Changing a minibinder against a DUF695 protein

The target is a DUF695 domain-containing protein from Elizabethkingia.

Target sequence: MSNWFNYRFNDEDGNVVFLRGQDDLDKYISSGEYSQRLEIAYRFKGNEKTMLPDETTLGRMDNLEHKFEKEFAREGKAVLALSFTGKNRRVWYVYTSDVHSAIVAINMAANVETELDIIHDTDENWTFYKNFHSKK

Starting binder sequence: MTDRERLDELADLLERLEDADPDDEGWPDEIVVYVNAGGSLPPIRFIIKRDNEQPLILIRAAIDVVRRRRAARR

All structures and effects on binding described here are computed predictions, not laboratory measurements.

1. What happens when the starting binder takes P42V in a loop and L58E in its second helix? Prediction: a loss in binding. In the parent sequence, Pro42 rests against target Ala110, Val112, Glu113 and Thr114, and Leu58 against target Ile118, Ile119 and His120. The variant cannot be placed reliably on the target. A charge in leucine's largely nonpolar surroundings is a plausible cause, though either change could contribute. Neither is kept.

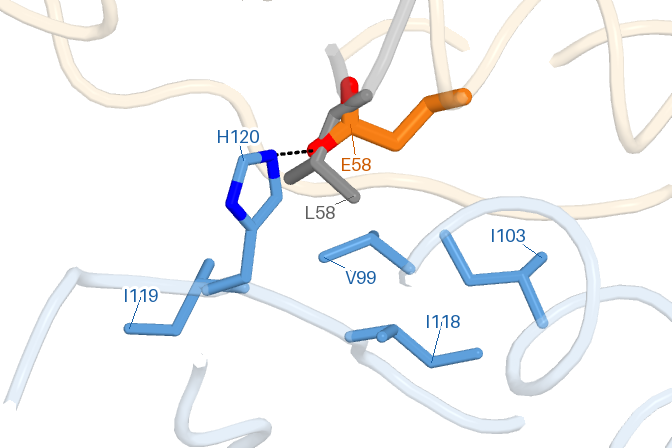
Binder change L58E near target Val99, Ile103, Ile118, Ile119 and His120, with the old side chain gray, the new one orange and target residues blue. Each close-up shows one of several predicted models, with close polar atoms joined by dashes; the text goes by what most predictions agree on, which may be fewer bonds.

2. How does the binder fare with P42R in the loop and R60H and A61E in the second helix? Prediction: binding is about unchanged. Arg42 keeps only target Val112 and Thr114 among proline's partners, and His60 gives up contact with target His100. Binder Glu61 stays against target His100 and Ile103 and adds a hydrogen bond to the histidine, which may offset the lost contacts. The parent sequence stays.

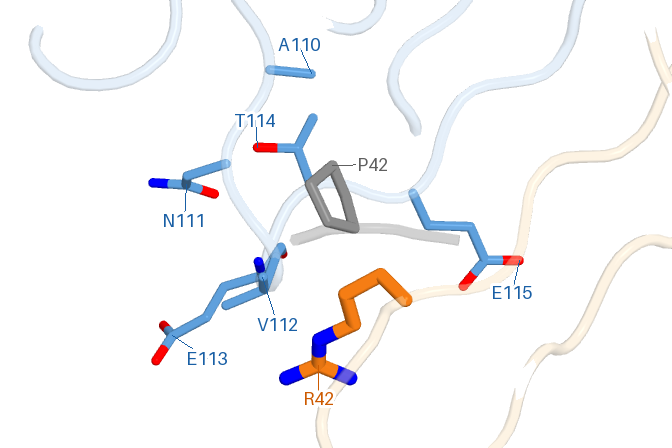
P42R beside the target stretch from Ala110 to Glu115.

3. Suppose P42W is paired with R45E, in the binder's second strand: what follows? Prediction: a loss, and both changes are dropped. Binder Arg45 forms backbone hydrogen bonds with target Leu116 and Ile118, and salt bridges with target Glu115 and Asp117, despite lying near the target's Arg43. The variant has no dependable bound arrangement. Glutamate would probably repel those acidic residues, although the bulky tryptophan may share the blame.

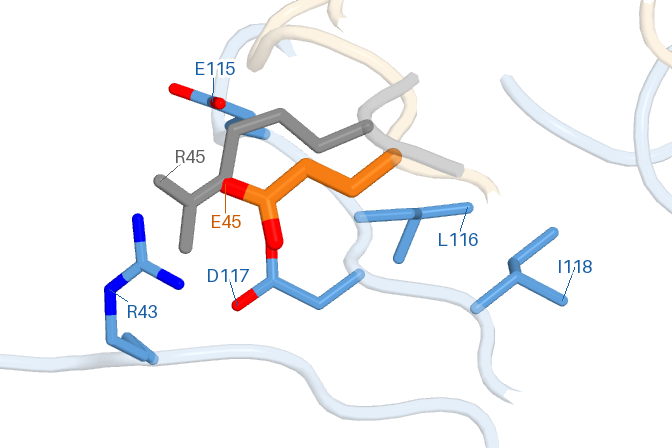
R45E, overlaid on the parent's pose, with target Arg43, Glu115 and Asp117.

4. What comes of L13R in the first helix together with F46I in the second strand? Prediction: the pair brings a gain and becomes the parent sequence. Binder position 13 makes no lasting target contact either way. Phe46 touches target Ile103 and Ile118, whereas the smaller Ile46 keeps only Ile103. Elsewhere, binder Lys49 gains a salt bridge to target Asp121, and binder Gln54 moves its hydrogen bond from target Thr122 to Gln36, so the benefit may come from a resettling of the interface.

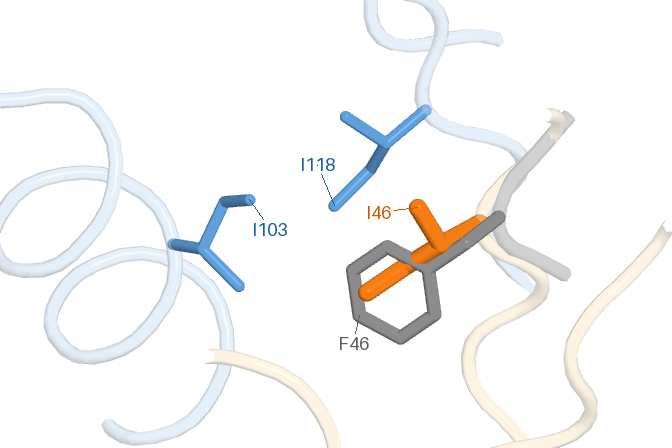
F46I with target Ile103 and Ile118.

5. Where do I44T in the second strand and R60L in the second helix take the design? Prediction: to a loss, so the parent sequence stands. Ile44 lies against target Asn107 and Ile118. Thr44 touches target Leu116 and Ile118 and hydrogen-bonds to Asn107 and the Thr114 backbone, while binder position 60 only grazes target His100 before and after. Polar groups must shed water to bond at an interface, so the new bonds may not repay the nonpolar bulk removed.

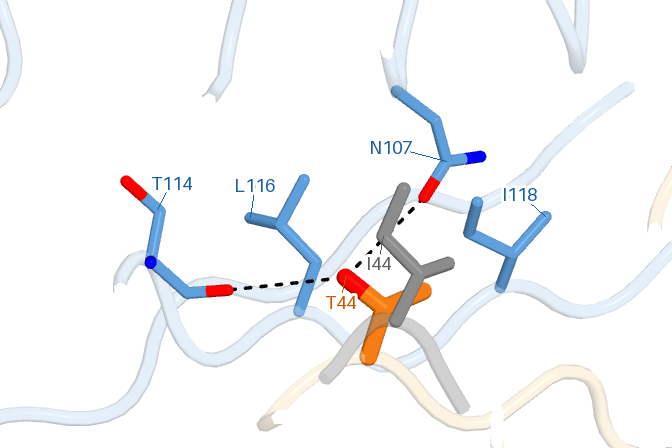
I44T among target Asn107, Thr114, Leu116 and Ile118.

6. And if the same positions receive I44L and R60D? Prediction: a gain, with both changes carried forward. Leu44 retains target Asn107 and, in this round, meets Leu116 in place of Ile118. Binder Asp60 remains at the fringe of target His100. Leucine is as nonpolar as isoleucine but branches farther from the backbone, which may fit this site better, though its effect is not separated from that of Asp60.

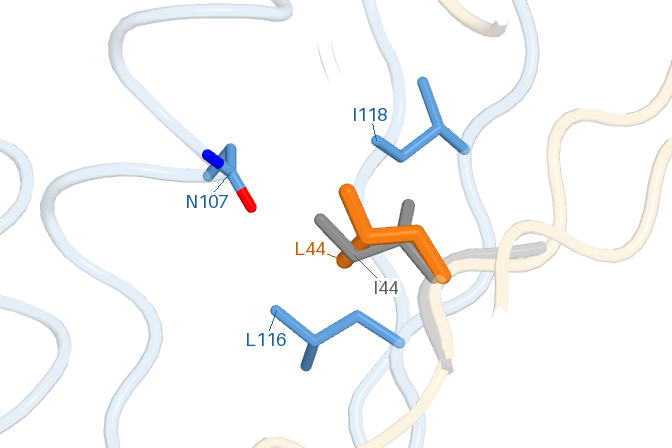
I44L with target Asn107, Leu116 and Ile118.

7. What is the effect of I57V in the second helix, along with W27Y and R73L in loops? Prediction: this round yields a gain and a new parent sequence. Val57 sits against target Val99 and His100, just as isoleucine does, and binder positions 27 and 73 have no persistent target partner before or after. Binder Gln54 even loses its hydrogen bond to target Gln36. The contacts do not explain this result.

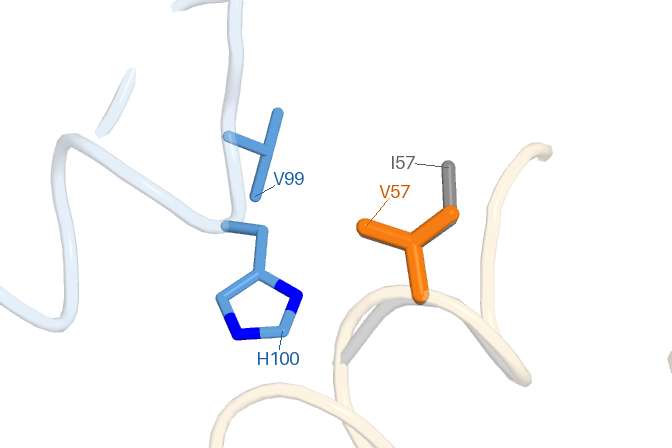
I57V beside target Val99 and His100.

8. How do Y34E in the first strand and N52D in a loop affect binding? Prediction: a gain, and both are kept. Asn52 hydrogen-bonds to the backbone and side chain of target His120. Asp52 gives up the backbone bond but keeps the other and nestles against the histidine, plausibly a good partner for a carboxylate. Binder Tyr34 only brushes target Glu115, and Glu34 puts a like charge near it, so the pair may succeed despite some repulsion.

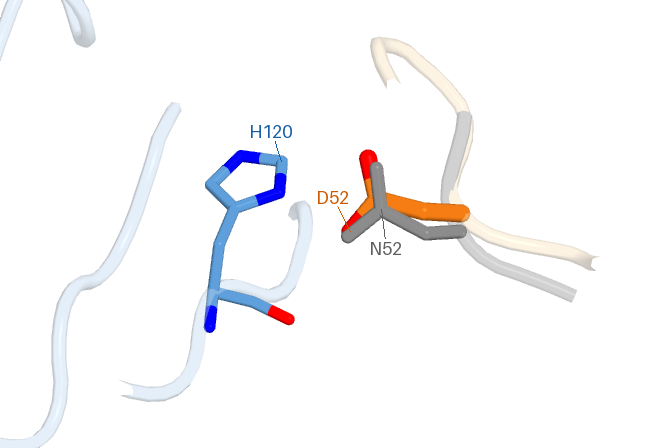
N52D with target His120.

9. What about P43G in the second strand, combined with P55R in the second helix? Prediction: a gain results, and the parent sequence takes both. Pro43 touches target Thr114 and Glu115 and forms a backbone hydrogen bond with Leu116. Gly43 loses the side-chain contacts but bonds to the backbones of both target Thr114 and Leu116. Glycine has the backbone NH that proline lacks, which probably extends the strand pairing. Binder position 55 has no stable target contact either way, but could contribute indirectly.

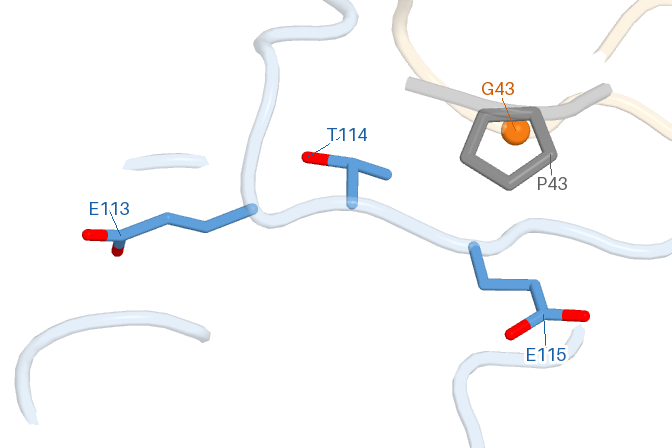
P43G alongside target Glu113, Thr114 and Glu115.

10. What do L58K and A61K, both in the second helix, do to the design? Prediction: they cause a large loss and are discarded. In the parent sequence, Leu58 leans on target Val99 and His120, and Ala61 fits against target His100 and Ile103. With the lysines, no trustworthy binding position emerges. Long, positively charged side chains are probably hard to accommodate on this close-fitting face, though the damage cannot be assigned to either alone.

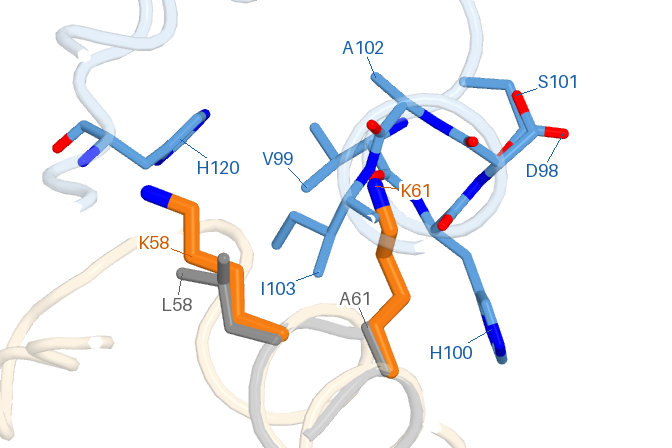
L58K and A61K, overlaid on the parent's pose, near target Val99, His100, Ile103 and His120.

11. What if two side chains are shortened, by E53A in a loop and V57A in the second helix? Prediction: binding holds roughly level. Ala53 loses glutamate's contact with target Thr122, and Ala57 scarcely reaches target Val99 and His100, which valine contacts more fully. These contacts therefore seem to contribute little, at least when trimmed together. The parent sequence is retained.

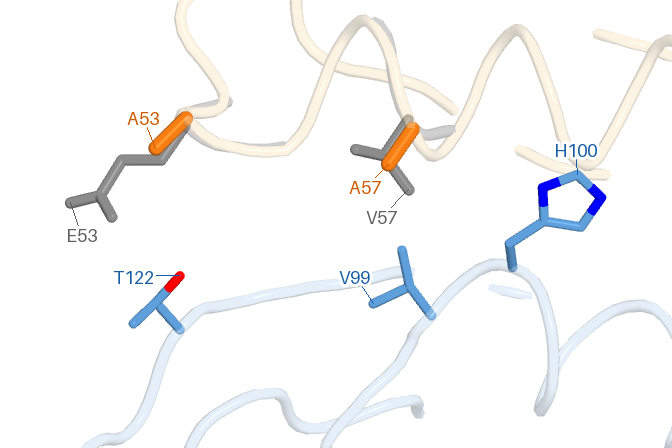
V57A and E53A with target Val99, His100 and Thr122.

12. How does the binder respond to the neighboring loop changes D52H and E53H? Prediction: with a loss, so neither is adopted. Like aspartate, His52 touches and hydrogen-bonds to target His120, while His53 turns a simple contact with target Thr122 into a hydrogen bond. These local contacts offer no clear explanation. The cost may lie farther away, where binder Ile46, Gln54 and Leu58 lose contact with target Ile118, Gln36 and Val99, respectively.

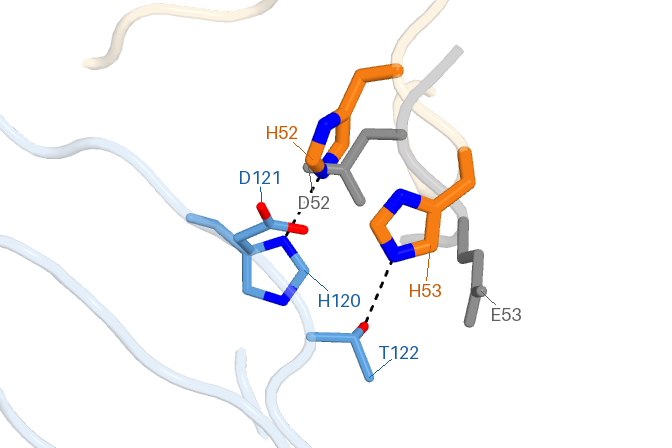
D52H and E53H beside target His120, Asp121 and Thr122.

13. What follows from Q54I in that loop and A61M in the second helix? Prediction: a loss, leaving the parent sequence in place. Ile54 keeps target Gln36 and His120 but lacks glutamine's contact with Val99. Met61 meets target His100 and Ile103, as alanine does. Binder Pro42 also shifts partners and binder Leu44 leaves target Asn107, suggesting that methionine's bulk, isoleucine's branched shape or both alter how the binder sits.

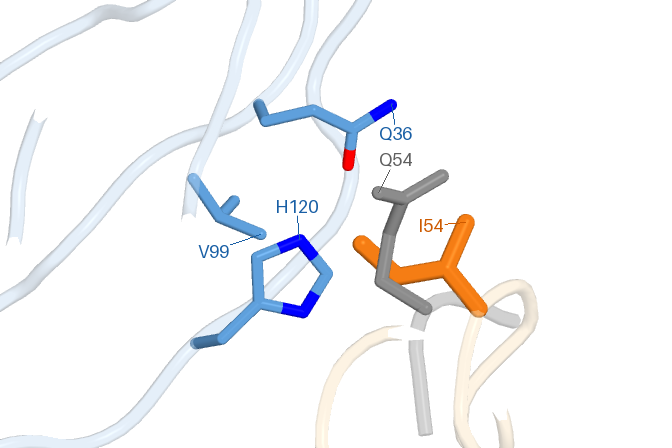
Q54I among target Gln36, Val99 and His120.

14. What happens with P42D in the loop and L44H in the strand that follows it? Prediction: the loss is large, and the pair is set aside. Pro42 lies along target Ala110, Asn111 and Val112, whereas Asp42 gives up those contacts and brings a negative charge near target Glu115. His44 hydrogen-bonds to target Asn107 and touches Ala110 and Leu116, but lacks the contact that Leu44 now makes with target Ile118. Repulsion and poorer nonpolar packing probably add up.

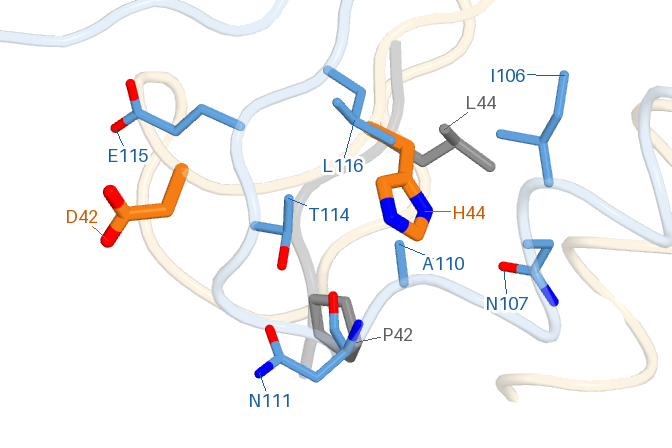
L44H and P42D near target Asn107, Ala110, Asn111, Glu115 and Leu116.

15. How do L44I and R45L in the second strand work alongside D52E in the loop? Prediction: together they give a loss, and none is kept. Ile44 holds target Asn107 and Ile118 but misses Leu116. Leu45 preserves the backbone pairing and still touches target Asp117, but cannot form arginine's salt bridge with it. The longer Glu52 keeps a hydrogen bond to target His120 without aspartate's close fit. Any of these could account for the result.

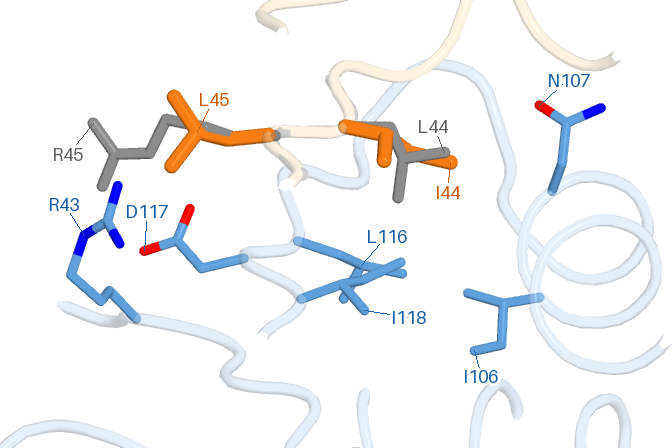
R45L and L44I with target Arg43, Asn107, Leu116, Asp117 and Ile118.

16. What comes of R45N in the second strand, E53L in the loop and R69Q in the second helix? Prediction: essentially no difference, so the parent sequence stays. Asn45 keeps the backbone pairing and replaces the salt bridge with hydrogen bonds to target Glu115 and Asp117. Leu53 loses touch with target Thr122, and Gln69 hydrogen-bonds to target Asn107 as arginine does. Neutral hydrogen-bond donors appear able to stand in for both arginines.

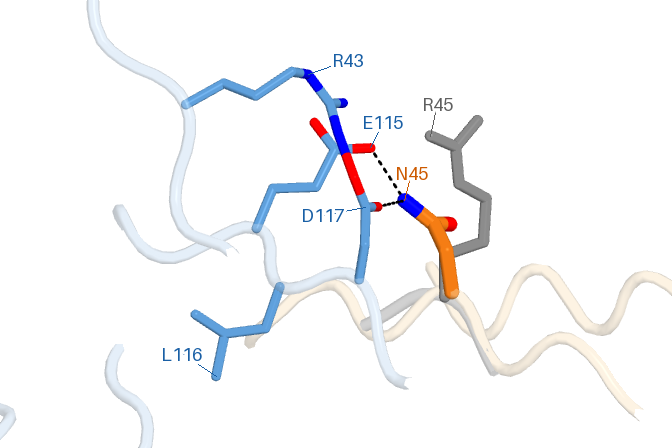
R45N near target Arg43, Glu115, Leu116 and Asp117.

The best design is the parent sequence established in round 9, which shows a large predicted gain over the start and has a confidently modelled interface. It carries L13R, W27Y, Y34E, P43G, I44L, F46I, N52D, P55R, I57V, R60D and R73L.

Final binder sequence: MTDRERLDELADRLERLEDADPDDEGYPDEIVVEVNAGGSLPGLRIIIKRDDEQRLVLIDAAIDVVRRRRAALR

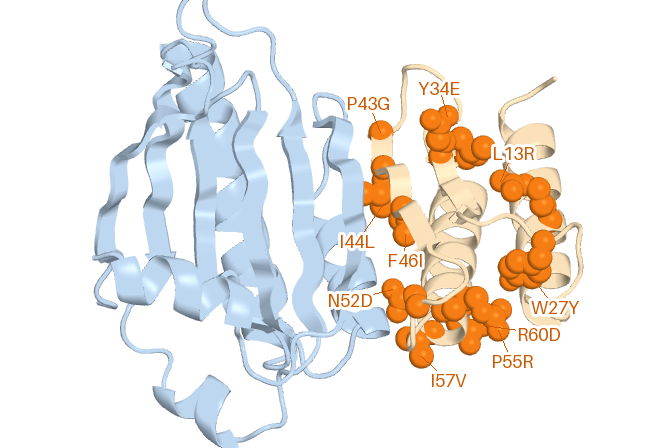
The whole final complex, with the target pale blue, the binder pale orange and side chains that differ from the start as orange spheres.

What, then, does this target want from a binder? Because the changes come in groups, preferences at single positions are inferences. The predictions favor a strand in which binder Gly43, Arg45 and Ile47 pair with the backbone of target Thr114, Leu116 and Ile118. Nonpolar side chains support it: Leu44 against target Asn107, Leu116 and Ile118, Ile46 against target Ile118, and Pro42 on the target loop from Ala110 to Val112. Binder position 45 does best with a positive charge or hydrogen-bond donor for target Asp117.

Beyond the strand, the predictions favor binder Asp52 and Gln54 around target His120, nonpolar Leu58 against target Val99 and His120, and small Ala61 against target His100 and Ile103, although a hydrogen-bonding glutamate there is tolerated in one combination. Farther along the helix, binder Asp64 and Arg69 hydrogen-bond to target His100 and Asn107, respectively. Binder positions 53 and 57 seem more forgiving.

The combinations to avoid, by these predictions, put a charge at binder position 58, lysine or methionine at 61, a polar side chain at 44, leucine at 45, or an acid at 42 or 45 near target Glu115 and Asp117.